Mutating a minibinder against a Paenibacillus dehydratase

The target is beta-hydroxyacyl-ACP dehydratase from Paenibacillus.

Target sequence: MPVRSIFTPGHILPGPKPWILVDRVLDTVSVAQISTCKLISASDYFLQGHFQHYSVYPGVLLIEGIRQSLYLWLSRRTPDPHAIELRDMQVRFLTPAVPGDVIRYDITVQGSSEKGSFGRISATGTVDAKVVLTFQAACNLGEIKAENLSG

Starting binder: DDDDDVEFVLKVPKKNKDLIIIIRKKEDGKWKAPNVFEISEEFIKNLPEDIRKELEELIKEVEKNGGEMRVRNFPISPFLLPYFLPPPFDLPER

Here is the predicted structure of the unmutated complex.
């Protein structure tokens, strides 16, 4: 990128700074997709307390990174994004992520199926092209319907 | 003891030692679609020794039960919860 922005996901995400689990939004080629990344550091807050002697990035924080990425995707579609809720999750943990890794999340949104405001999403998390996690879930997309995503 | 109506089912496939954790919750008298967490054998082998051994013992117990086990409580000890849940927001002692 020829110019780096000083405005980062932390300027958009509503949570406290220690729990901002997405560092950058990467470019995407589709309105139905978002790619993000998280740099895992040896000094990350997840190592405090009970995690001091363990260098494996917790699986639930990978899932939270996906949820935060969906919030970032939603924030590009509406000025008043709601909290992201995930249901009916199918998660596979394939390899651990450790300090020094950069996790890339690639997320696809398929929109709601008509029942309520929940649609389907899928994601992969990768480090150096090796899959760390695969993820599928229902997600509360609000009034963003599947036909509005096919572009 | 079932106020939340939560069910935990553990599975281990015959072909490998992946650990599958299925979590279902009953709402309005009906079971909802499950949350399914699959932890691959490769992932387990790369965990810190104490966590890895606890998961390996759980896998052996599930295998002894024919590869599927229903449990009433989350199947991982409180010392291992931080690998699957974030720590509380308490500030560390300075």

All structures and binding outcomes here are predictions from a model, and none has been measured experimentally.

The first candidate, Asp18→Asn + Val36→Pro + Tyr83→His, is predicted to be very harmful. Val36 sits in the binder strand that pairs with the target's backbone at Met89 and Val91. Proline, which has no amide hydrogen, keeps only the Val91 bond. Helical His83 loses the tyrosine's contacts with target Phe51, Tyr54 and Gly59, and Asn18 no longer grazes target Arg92. Either the weakened pairing or the lost aromatic packing could be responsible.

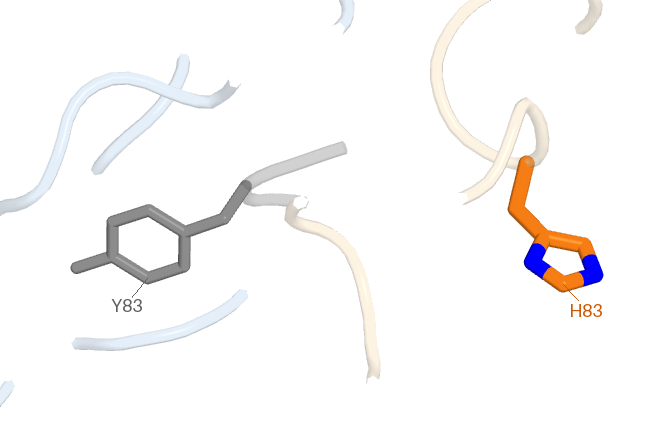
Tyr83→His, with the old side chain gray and the new one orange; target residues, blue in these close-ups, are too distant to appear. Here and below, any dashes link polar atoms that lie close in one sampled model; the description keeps to bonds found in a majority of the models.

Glu27→Ile + Asn35→Leu + Tyr83→Phe is also predicted to be very harmful. Strand residue Asn35 hydrogen-bonds to the backbone of target Asp88 and Met89, whereas leucine can only lie against Met89. The binder shifts, and Phe83 settles against target Val56, Gly59 and Phe93. Position 27 stays clear of the interface. I suspect the lost hydrogen bonds, though nothing isolates them.

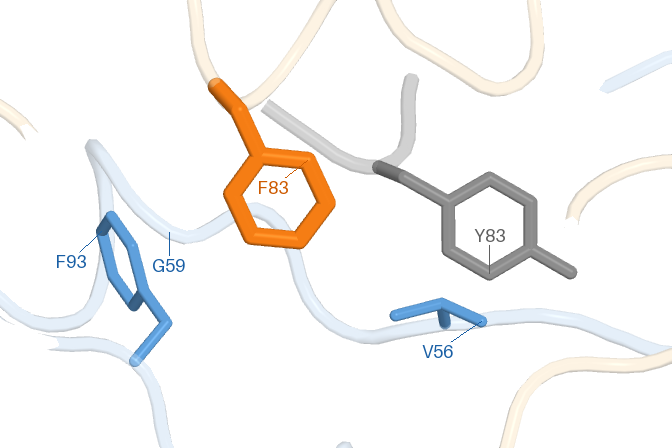
Tyr83→Phe beside target Val56, Gly59 and Phe93.

With Pro48→Thr + Asp50→Ala + Leu85→Lys, the change is predicted to be harmful. The binder's loop residue Pro48 rests on target Tyr54 and Val56, and Asp50, in the following helix, hydrogen-bonds to Tyr54. Neither replacement holds a contact, and binder Tyr83 also leaves Tyr54, so releasing that ring may be the cost. Lys85 gives up only a faint contact with target Val60.

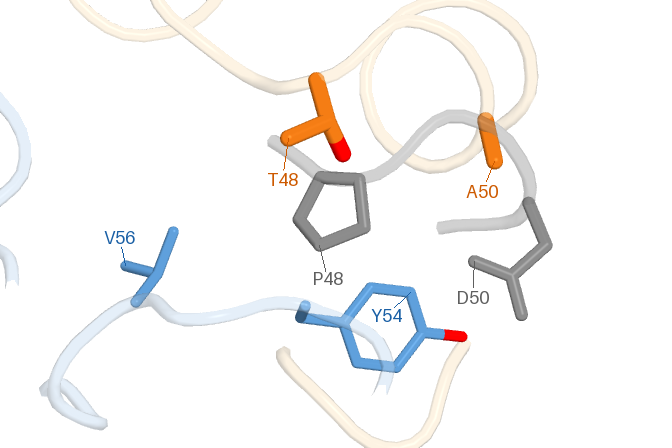
Pro48→Thr and Asp50→Ala near target Tyr54 and Val56.

Ala33→Lys + Pro48→Leu + Asp50→Val is likewise predicted to be harmful. Lys33 meets target Asp88 as alanine did, but Leu48 only brushes target His53 and Tyr54, and Val50 has no side-chain group to make the hydrogen bond. Tyr54 seems better served by a proline ring and a polar partner than by extra hydrophobic bulk.

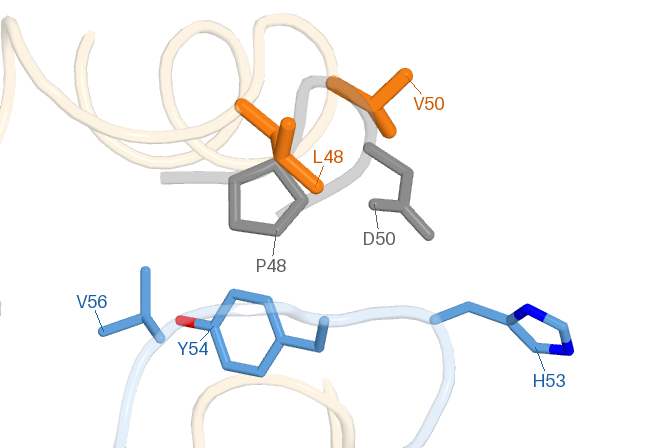
Pro48→Leu and Asp50→Val near target His53, Tyr54 and Val56.

Phe79→Ser + Tyr83→Phe, both in one binder helix, is predicted to be helpful and becomes the best design so far. The contacts do not explain why. Position 79 has no lasting target contact either way, and Phe83 trades the tyrosine's packing for a light touch on target Val60. Binder Phe43 gains a backbone hydrogen bond to target Leu94, but that also appeared in losing candidates. Evidently Phe83 is not always a liability.

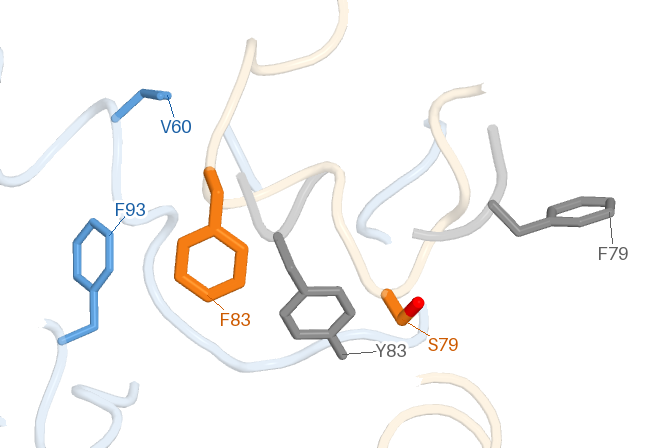
Phe79→Ser and Tyr83→Phe, with target Val60 and Phe93.

On this new background, Pro34→Val + Glu38→Asp + Leu91→Ile is predicted to be harmless, and with no gain it is not kept. In the binder strand, the shorter Asp38 preserves both the salt bridge to target Arg92 and the backbone pairing. Val34 adds backbone bonds to target Asp88 and Met89, perhaps offset by binder Asn35 losing its bond to Asp88. Ile91 stays off the target.

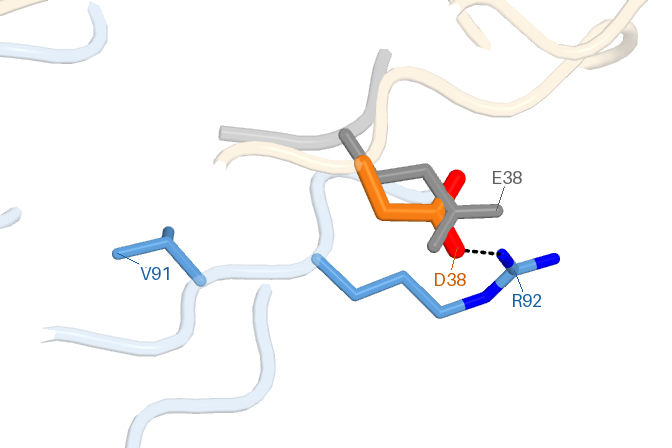
Glu38→Asp beside target Val91 and Arg92.

Asp18→Glu + Leu47→Ala + Phe89→Tyr, all in binder loops, is predicted to be harmless and is set aside. In the best design so far, Asp18 forms a salt bridge with target Arg92, and glutamate retains it. Ala47 loses only a marginal contact with target Val56. Tyr89 comes away from target Trp19, suggesting that this aromatic contact is dispensable.

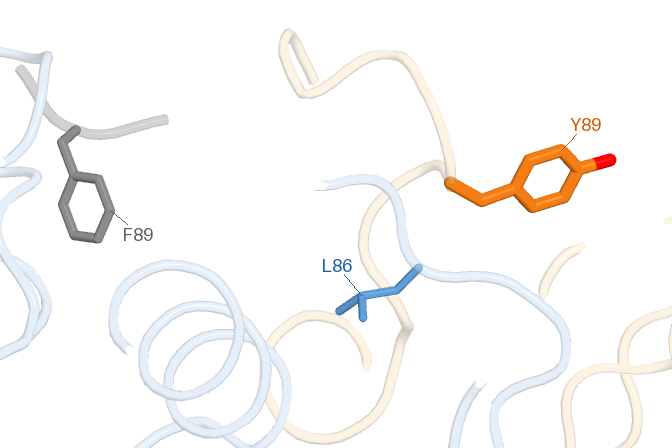
Phe89→Tyr, with target Leu86.

The prediction for Met69→Thr + Glu93→Tyr is again harmless, and neither mutation is carried forward. Strand position 69 lies outside the interface. Near the binder's C-terminus, Tyr93 reaches the target helix at Glu64 and Arg67, where glutamate made no lasting contact, yet this brings no predicted gain.

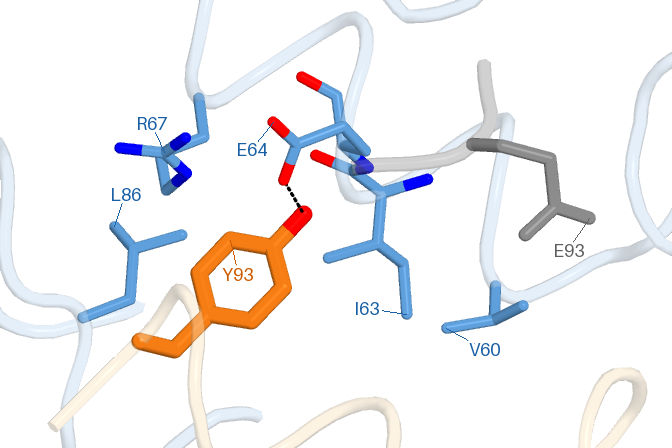
Glu93→Tyr with target Val60, Ile63, Glu64, Arg67 and Leu86.

Glu42→Asp + Pro92→Leu is predicted to be harmless and is not adopted. The binder's helical Glu42 lies against target Thr95 and forms a salt bridge with Lys130. The shorter aspartate loses both and just skims target Leu94. Loop residue Leu92 picks up target Arg67, which might compensate.

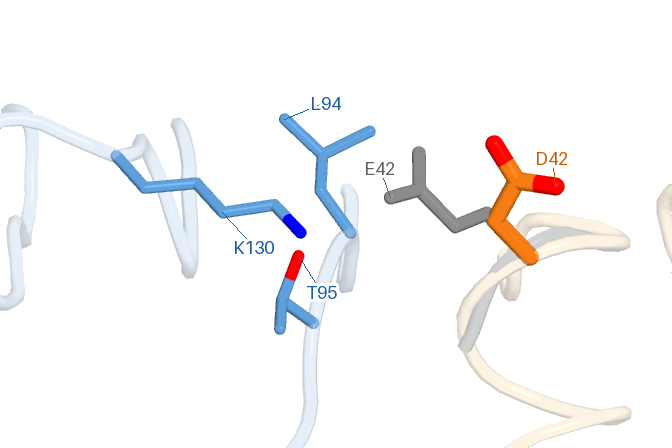
Glu42→Asp near target Leu94, Thr95 and Lys130.

Glu42→Asp + Leu81→Ile is predicted to be harmless too, leaving the best design so far unchanged. Asp42 gives up the same contacts, and helical position 81 offers nothing in exchange, since neither residue engages the target. The salt bridge to target Lys130 therefore probably contributes little.

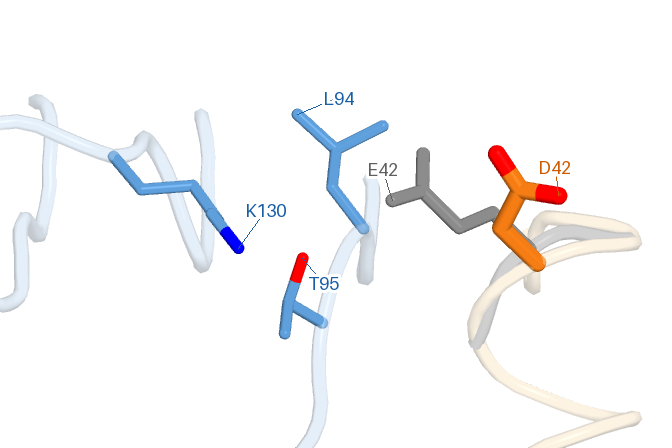
Glu42→Asp, with target Leu94, Thr95 and Lys130.

Next, Phe43→Val + Ile51→Leu + Phe83→Tyr, all in binder helices, is predicted to be harmless and is not retained. Val43 still covers the target stretch from Phe93 to Pro96, though without the backbone bond to Leu94, and Leu51 still meets target Tyr54. Tyr83 now nestles against target Pro58, Gly59 and Phe93. These sites appear to accept related side chains, although gains and losses could be cancelling.

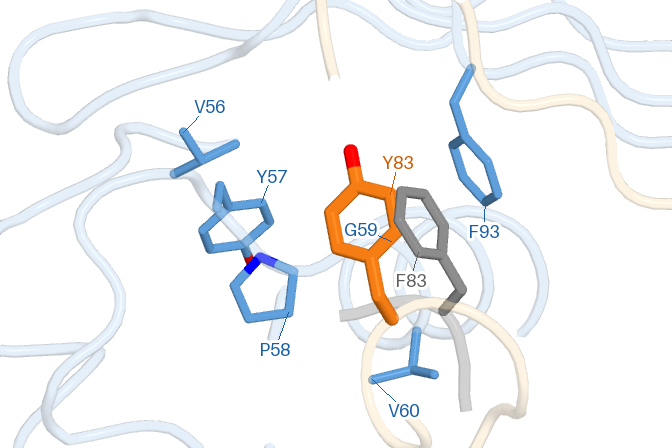
Phe83→Tyr among target Val56 to Val60 and Phe93.

For Phe43→Tyr + Leu81→Phe, the predicted effect is harmless, and the best design so far stands. Tyr43 reproduces the phenylalanine's packing along target Phe93 to Pro96 and its backbone bond to Leu94, so there seems to be room for a hydroxyl. Binder Phe81, despite its size, finds no target partner.

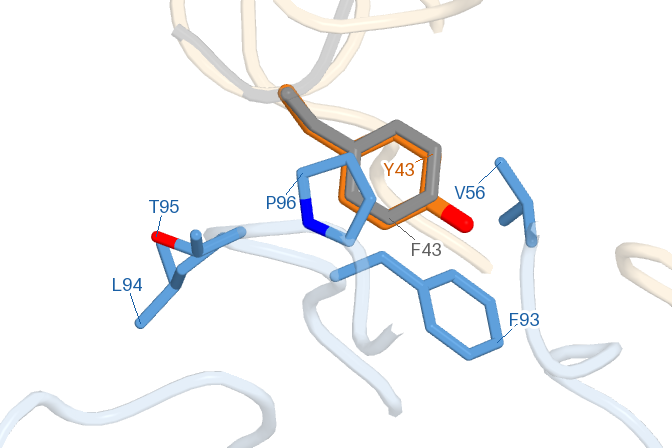
Phe43→Tyr against target Phe93 to Pro96, with Val56.

Asn35→Leu + Val36→Lys + Phe89→Leu is predicted to be very harmful. Lys36 maintains the strand pairing, but Leu35 again forfeits the hydrogen bonds to the backbone of target Asp88 and Met89. Leu89 leaves target Trp19, and binder Phe43 loses its bond to target Leu94, both losses that were tolerated earlier. Since both candidates with Leu35 fare badly, it is the leading suspect, although lysine may also suit the strand less well than valine.

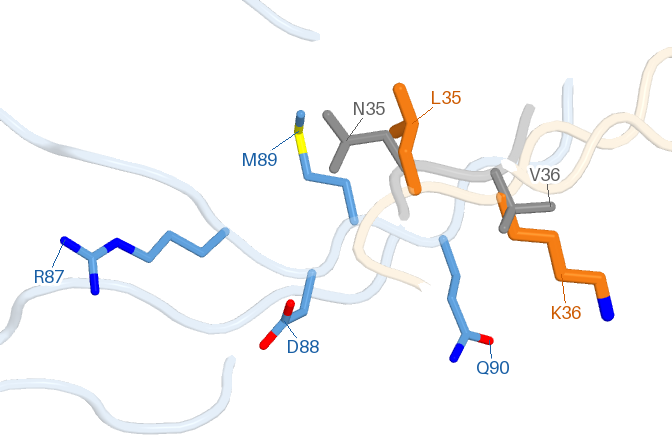
Asn35→Leu and Val36→Lys along target Arg87 to Gln90.

Asn46→Gly + Pro86→Phe is predicted to be harmless and goes no further. Helical Gly46, lacking a side chain, loosens the contact with target Pro96, and loop residue Phe86 sits less closely on target Val60 than proline did. Binder Phe89 meanwhile gains target Ile63 and Met89, which may balance these losses.

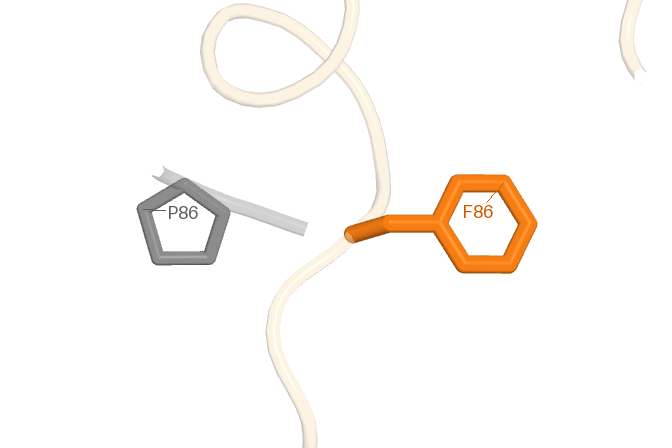
Pro86→Phe, with no target residue near enough to show.

Ser79→Phe + Pro82→His + Glu93→Tyr is predicted to be helpful and becomes the best design so far. The restored Phe79 now lies against target Phe51 and Val56, which it did not do at the start. In the same helix, His82 meets target His50, replacing the proline's glancing contacts, and Phe83 gains contact with target Gly59 and a backbone bond to Val60. Tyr93 only grazes Val60 and brought no gain before, so better seating of this helix is the likelier explanation.

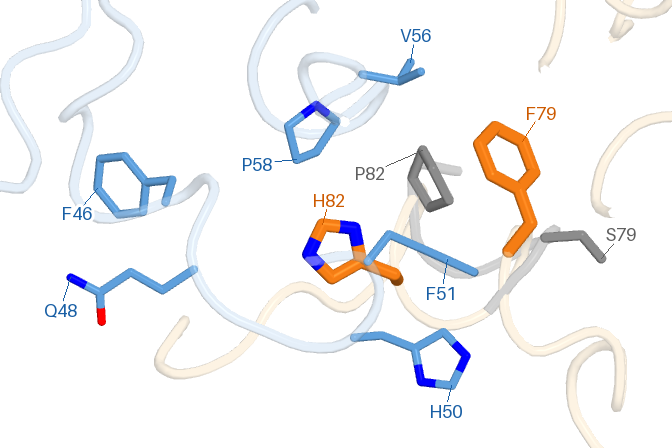
Ser79→Phe and Pro82→His with target Phe46, Gln48, His50, Phe51, Val56 and Pro58.

This is the best design overall, carrying Pro82→His + Tyr83→Phe + Glu93→Tyr relative to the start. It is predicted to be far better than the starting binder, and its interface is modelled with confidence.

Final binder: DDDDDVEFVLKVPKKNKDLIIIIRKKEDGKWKAPNVFEISEEFIKNLPEDIRKELEELIKEVEKNGGEMRVRNFPISPFLLHFFLPPPFDLPYR

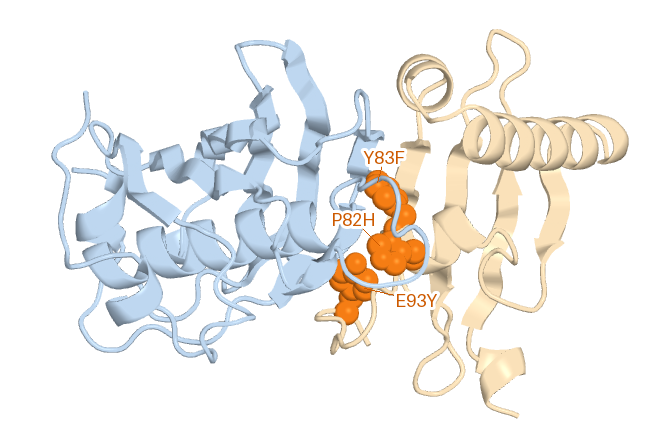
The final complex, with the target pale blue, the binder pale orange and side chains that differ from the start as orange spheres.

The predictions favor a binder that pairs its strand, residues 35 to 38, with the target backbone from Asp88 to Phe93. That means keeping Asn35 for its hydrogen bonds, a strand-friendly residue such as Val36, and Phe37 against target Ile63, Met89, Val91 and Phe93. Either acid at 38 can meet target Arg92. Binder Ser40 continues the backbone bonding, and position 43 takes Phe, Tyr or Val over target Phe93 to Pro96.

Around target Tyr54, they favor keeping binder Pro48 and Asp50, with Ile or Leu at 51. The target surface formed by His50, Phe51 and Val56 to Val60 appears to suit ring side chains, with the combination of Phe79, His82 and Phe83 faring best. Binder positions 42 and 81 seem forgiving. The changes to avoid, though each was seen only alongside others, are leucine at 35, proline at 36, histidine at 83, and replacing Pro48 and Asp50 together.